A nanobody against ribonuclease VapC

The target is ribonuclease VapC from Alphaproteobacteria.

Target sequence: MSEGVFVDASALTAILLREPEANDLSSRLVGSQRRLTSAIALYETALAVASRKRVAVTESRSYALDLVHETAIDVIDVTAEVGRLAIDAHLRYGKGTGHPAQLNMGDCFAYACAKAHGVGLLYKGDDFAHTDLA

Starting nanobody, numbered sequentially along the chain: QVQLQESGGGLVQPGGSLRLSCAASGFIESIGFMYWVRQAPEKGLEWVSTIIRKLKLTYYKDSVKGRFTVSRDNAKNTLYLQMNSLKPEDAAQYYCAALSWEGGRPLTYRGQGTQVTVSS

Co-folded model of the target and the binder:
């Protein structure tokens, strides 16, 4: 029973690039009642897609915005509270802390957004597998 | 508002084929995300396939991948599910569903469904 998810850049990218994980991610996205992402996740997605498809960032931005619109993902604010939670995420799970999660900045903000809104995470790979939002 | 009407269900033998249709009407310009779900007796709704129209992206549940094909004819505002190599476990009431932006918020629409029966 999924009530809501924050859609990480890794999931958005996997969907846009039709990576093997995209079928499962699409199923979980359809099954969610509330879908969130952030401007930071969109930024990361646009750059990752531009790099992987070797297209202009303006083109990949259009793909990311189209995906968010077509799948009714709400782009939420990155507030001061989210910022404080992202710092906490870095202290607990961040790169250089020795923790196996190894969260980078984008990961810390995705984690923080999910915590601030009381939702789970939709992601690809192991980035959040070693966190309490796995 | 969006209305969805499924058709094309019926009775087939194992290994047979059916093509389901889902005609969409109303405020359809806000629809980009359409999908098929199904419900067998005593089971919950099960996702089958998704299409993201503008991006032309399609996805399938593993058990139907290679046998089912989802497509959309934008001129007719119709979603299709071509089902080949049907198995008894595919028997279910099939629903098409759409996600629409109305008034700046997402709303999910679902048709009344069409029955697929596979007799062994």
């Amino acid at each position: 029973m999924s009530e809501g998810v924050f859609v990480d850049a890794s999931a958005l990218t996997a969907i846009l690039l039709r990576e093997p994980e995209a079928n499962d991610l699409s199923s979980r996205l359809v099954g969610s009642q509330r879908r969130l992402t952030s401007a930071i996740a969109l930024y990361e997605t646009a750059l990752a897609v531009a790099s992987r498809k070797r297209v202009a960032v303006t083109e990949s931005r259009s793909y990311a915005l189209d995906l968010v619109h077509e799948t009714a993902i709400d782009v939420i604010d990155v507030t001061a509270e989210v910022g404080r939670l992202a710092i906490d995420a870095h202290l607990r799970y961040g790169k250089g802390t020795g923790h196996p999660a190894q969260l980078n900045m984008g990961d810390c903000f995705a984690y923080a957004c999910a915590k601030a809104h009381g939702v789970g995470l939709l992601y690809k790979g192991d980035d959040f597998a070693h966190t309490d939002l796995a | 508002q969006v209305q969805l009407q499924e058709s094309g269900g019926g009775l087939v033998q194992p290994g047979g084929s059916l093509r389901l249709s889902c005609a969409a009407s109303g405020f359809i310009e806000s629809i980009g995300f359409m999908y098929w779900v199904r419900q067998a007796p005593e089971k919950g709704l099960e996702w089958v396939s998704t299409i993201i129209r503008k991006l032309k992206l399609t996805y399938y549940k593993d058990s139907v991948k290679g046998r089912f094909t989802v497509s959309r004819d934008n001129a007719k505002n119709t979603l299709y599910l071509q089902m080949n190599s049907l198995k008894p476990e595919d028997a279910a009431q099939y629903y098409c569903a759409a996600l629409s932006w109305e008034g700046g918020r997402p709303l999910t629409y679902r048709g009344q469904g069409t029955q697929v029966t596979v007799s062994s």

All structures and binding changes described here are computed predictions, not measurements.

G32L with F33Y, in CDR1, yields a binder predicted to grip the target less firmly than the starting design, which remains the incumbent. L32 reaches target E70 and A72, but Y33 loses the backbone-to-backbone hydrogen bond that F33 makes with target E70. The added bulk may push the loop out of register.

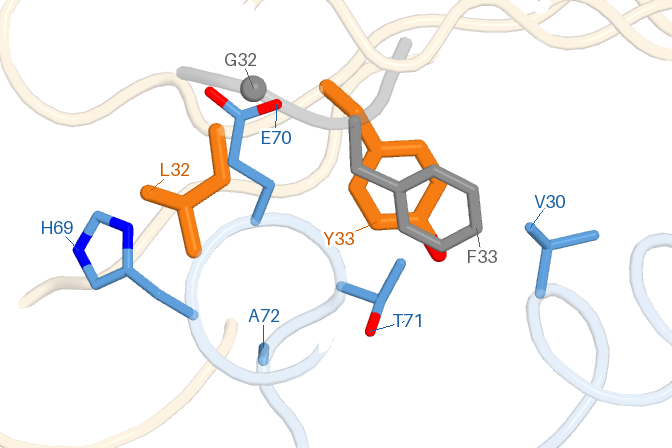
F33Y and G32L near target V30, E70 and A72, with old side chains gray, new ones orange and target residues blue. Dashes in these pictures mark polar contacts in a single prediction; the text follows the consensus of the predictions, so the two can differ.

The affinity of the CDR2 mutant T50V, I52V, Y59F is estimated to be lower than the incumbent's. Two hydroxyls disappear, and with them the hydrogen bonds from T50 to target S26 and from Y59 to the backbone of target I15. V52 also loses target T71. F59 retains the ring's packing, which suggests that shape alone is not enough.

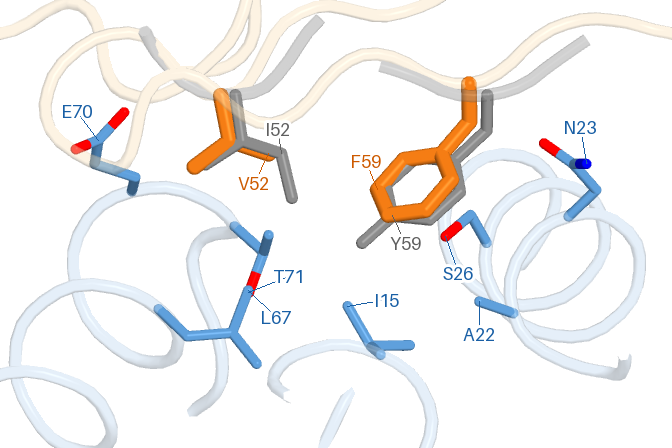
Y59F and I52V near target I15, S26, E70 and T71.

I52K with T58V is predicted to be strongly unfavorable. The mutant cannot be placed reliably on the target. I52 lies against target E70 and T71, where burying a charge could be costly, while T58 only grazes target R18.

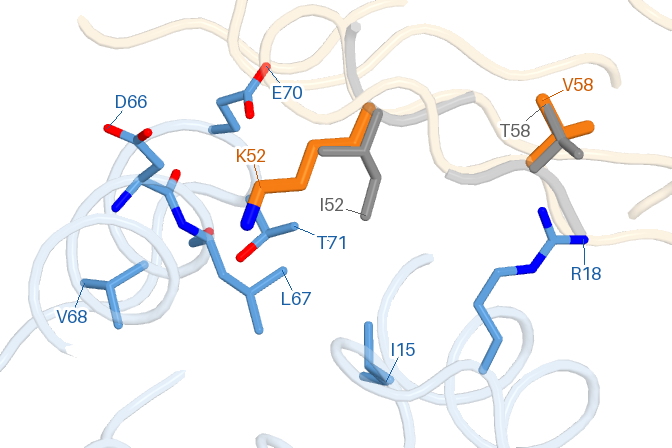
I52K and T58V, laid onto the incumbent's pose, near target R18, E70 and T71.

With R53L, S100A and T108Q in place, the target is predicted to be better engaged, and this mutant becomes the incumbent. In CDR2, L53 gives up a backbone hydrogen bond to target E70. In CDR3, A100 stays out of contact and Q108 brushes target V30, S32 and R35. Framework W47 gains target N23, but these small shifts do not clearly explain the improvement.

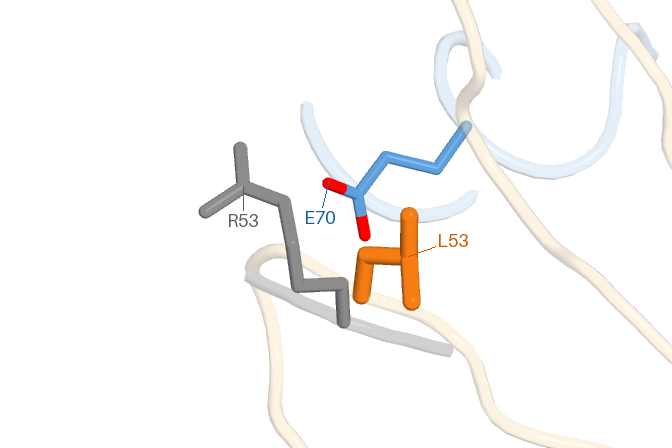
R53L beside target E70.

L55M, T58I and Q108G together are expected to loosen the grip. M55 occupies the same helical patch as leucine, on target Y63, D66 and L67, but loses its backbone hydrogen bond to target E70. The other two mutations remove only glancing contacts. Branched leucine may hold CDR2 in place better than flexible methionine.

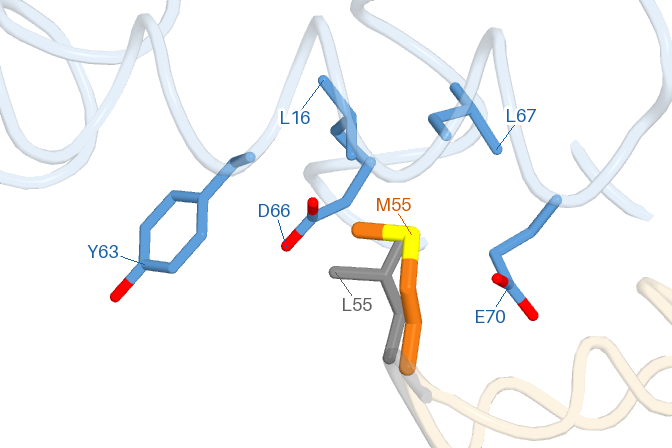
L55M against target Y63, D66, L67 and E70.

For G32K, F33Q and T50Y, estimated affinity is far below the incumbent's. K32 meets target E70, but Q33 loses the backbone bond to that residue and most of its packing. Y50 presses on target S26 and V30 without threonine's hydrogen bond. Binder L55 also loses its bond to target E70, as though CDR2 were crowded aside.

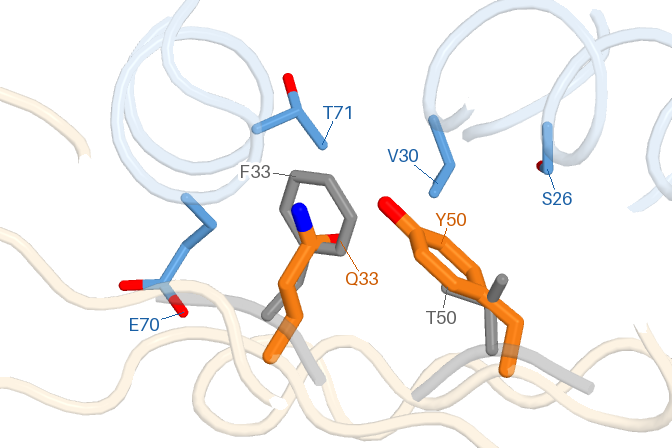
F33Q and T50Y near target S26, V30, E70 and T71.

The combination G32Y, L99M, W101T is computed to be unfavorable. In CDR3, W101 covers target H69 and A72 and hydrogen-bonds to the former's backbone, whereas the small T101 makes no lasting contact. M99 trades target T71 and A72 for R35. Y32 reaches target A72, apparently too little to compensate.

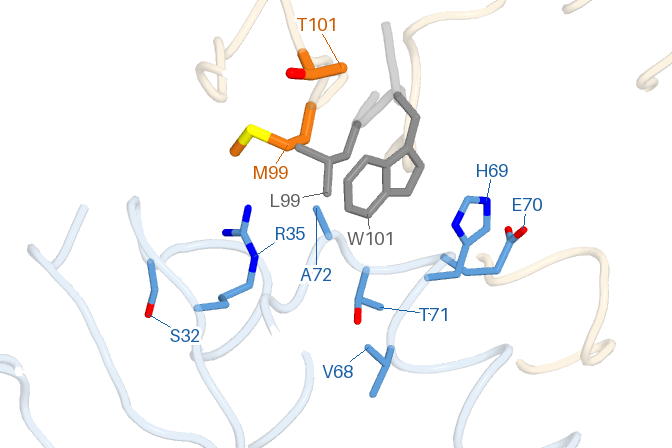
L99M and W101T near target R35, H69, T71 and A72.

With I28V, T58K and L107A, modelled engagement improves, and all three are carried forward. None of the new side chains, one in each CDR, touches the target steadily. Elsewhere L57 gains target I15 and P106 gains target D74, while L99 loses target A72. The benefit is presumably indirect.

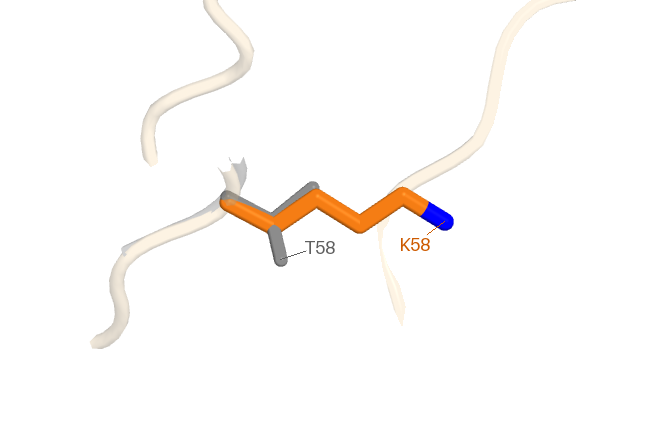
T58K, with no target residue close enough to be drawn.

L57Q with W101L gives a much weaker predicted grip. Q57 exchanges nonpolar contact with target I15 for a hydrogen bond to the backbone of target L16. L101 keeps target H69 and A72 but no longer spans to I73 and D74, and it lacks the indole NH that can donate a hydrogen bond. Binder F33 also loses its backbone bond to target E70.

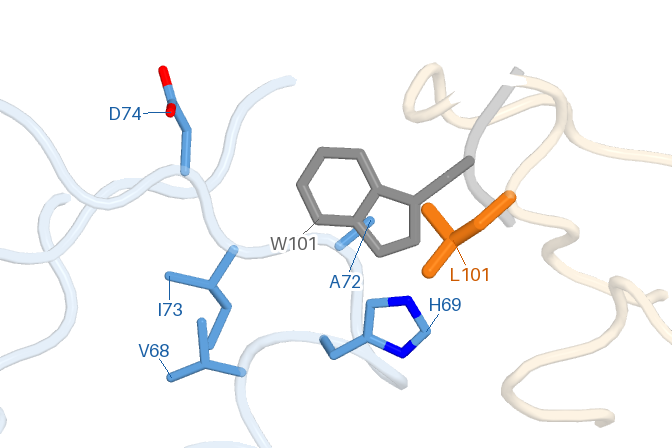
W101L against target H69, A72, I73 and D74.

The G32D, F33Q, Y35I mutant has a far lower estimated affinity, and no dependable binding geometry emerges. It removes two CDR1 rings that rest on target V30 and puts an acid near target E70. Lost packing and charge repulsion are both plausible causes.

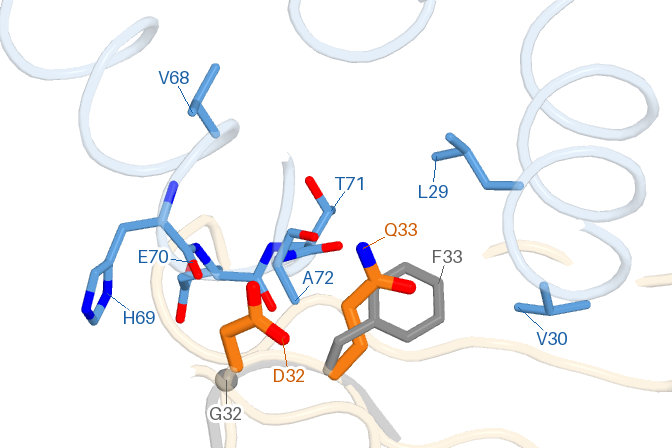
F33Q and G32D, laid onto the incumbent's pose, near target V30, E70 and T71.

G32N, I52Y and K54H are together predicted to be highly unfavorable. N32 adds a hydrogen bond to the backbone of target H69, and Y52 packs widely and bonds to target S26. However, the shorter, mostly neutral H54 loses lysine's salt bridge to target D66, and F33 loses its backbone bond to target E70. The new contacts seem worth less than those displaced.

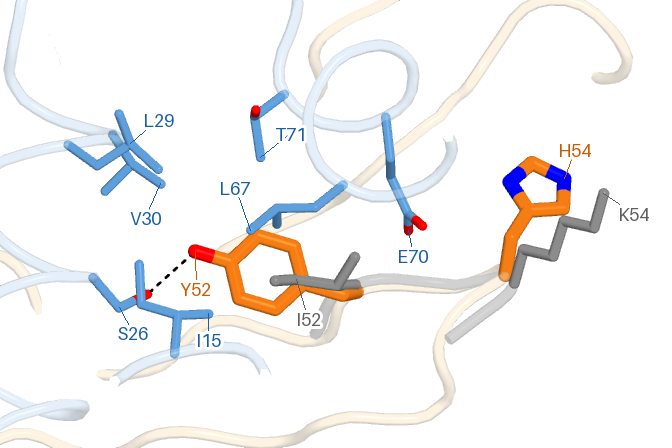
I52Y and K54H near target I15, S26, L67 and E70.

With T50I, L53G and W101V in place, the target is expected to be engaged far worse. I50 packs more closely on target S26 and V30, and G53, like leucine, only skims target E70. V101 keeps just target A72, giving up tryptophan's hydrogen bond and broad coverage, which is the likeliest source of the loss.

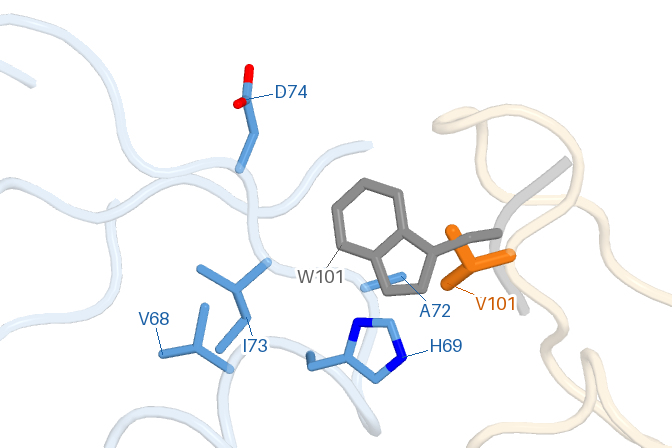
W101V near target H69, A72, I73 and D74.

K54Q, Y59W and P106M yield a binder predicted to hold the target far less firmly. Its placement is too uncertain to assign contacts. Q54 removes the charge that pairs with target D66, W59 may be too large for tyrosine's site between target I15 and S26, and M106 replaces a rigid proline resting on target A72 and D74.

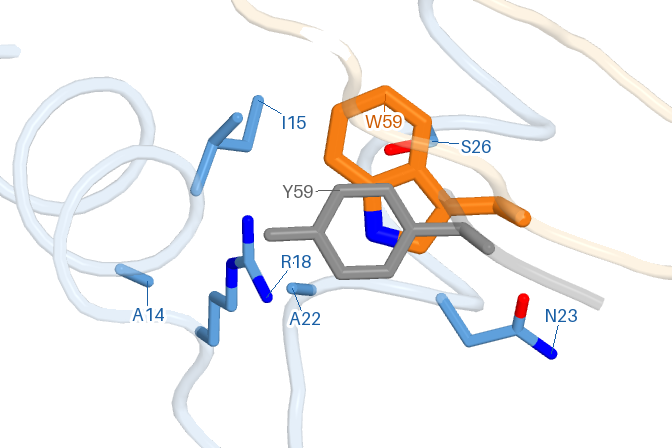
Y59W near target I15, A22, N23 and S26.

The affinity of the F33A, K58I mutant is estimated to be higher, making it the incumbent. A33 sheds the ring's packing on target V30 and T71 but keeps the backbone bond to target E70, while I58 lightly touches target R18. The ring thus appears dispensable, although the gain cannot be assigned to either mutation alone.

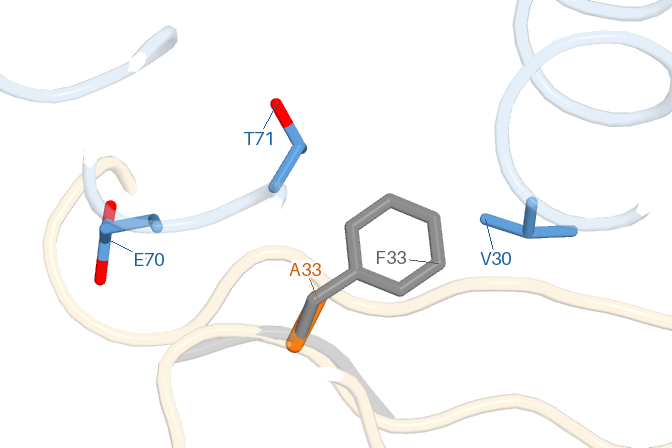
F33A beside target V30, E70 and T71.

G32A, Y35L and K54P are computed to be very unfavorable. A32 meets target E70 and L35 still covers target V30, but P54 loses both the salt bridge to target D66 and the backbone bond to target E70. Proline has neither a charge nor a backbone NH. Binder T50 and L55 lose their hydrogen bonds too, suggesting a wider disturbance of CDR2.

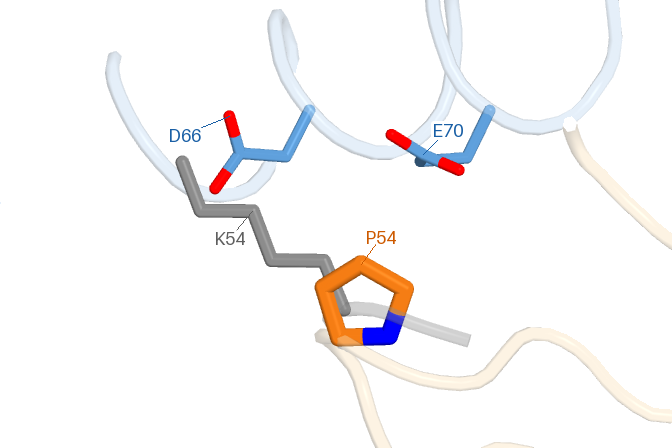
K54P beside target D66 and E70.

With I58K, G103D and A107E, predicted engagement is about equal to the incumbent's, and the mutations are not kept. K58 gains a backbone hydrogen bond to target R18 as binder K56 loses one, and L57 slips off target I15. The two new CDR3 acids make no stable contact, which may explain why they are tolerated.

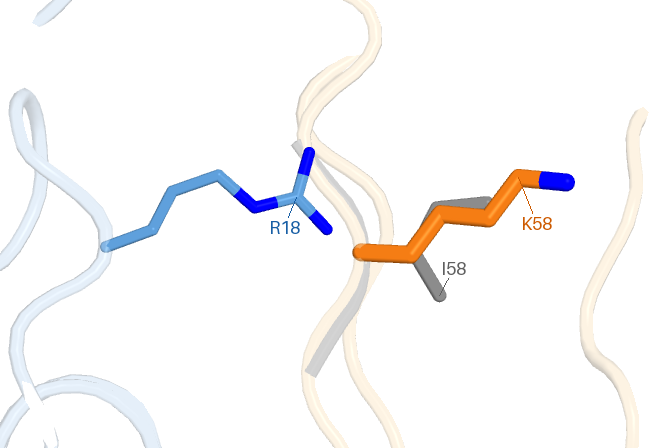
I58K beside target R18.

The best design is therefore the F33A, K58I mutant. It differs from the start by I28V, F33A, R53L, T58I, S100A, L107A and T108Q, and is predicted to bind far better, with a confidently modelled interface.

Final sequence: QVQLQESGGGLVQPGGSLRLSCAASGFVESIGAMYWVRQAPEKGLEWVSTIILKLKLIYYKDSVKGRFTVSRDNAKNTLYLQMNSLKPEDAAQYYCAALAWEGGRPAQYRGQGTQVTVSS

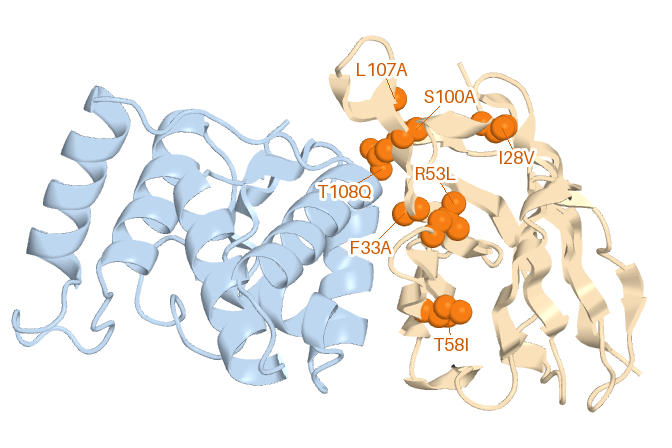
The final complex, with the target pale blue, the binder pale orange and side chains that differ from the start as orange spheres.

The predictions favor a binder that holds target E70 through backbone hydrogen bonds from positions 33, 54 and 55. Around that anchor, CDR2 does best with lysine at 54 to pair with target D66, and with branched hydrophobic residues at 52, 55 and 57 to lie against the target's helices. It also favors a small hydroxyl side chain at 50 for target S26 and tyrosine at 59 for the backbone of target I15. In CDR3, tryptophan at 101 supplies both a broad surface and a hydrogen-bond donor at target H69, supported by binder L99 and P106. In CDR1, the preferred set is glycine at 32, alanine at 33 and tyrosine at 35, the last resting on target V30. Peripheral binder positions such as 58, 103 and 107 accept varied chemistry.

The predictions disfavor adding a side chain at binder position 32, shrinking W101, removing the charge at 54, or stripping the hydroxyls at 50 and 59. Because the mutations come in groups, each of these preferences is an inference. Across the series, added packing never rescues a mutant that breaks a backbone bond from position 33, 54 or 55 to target E70.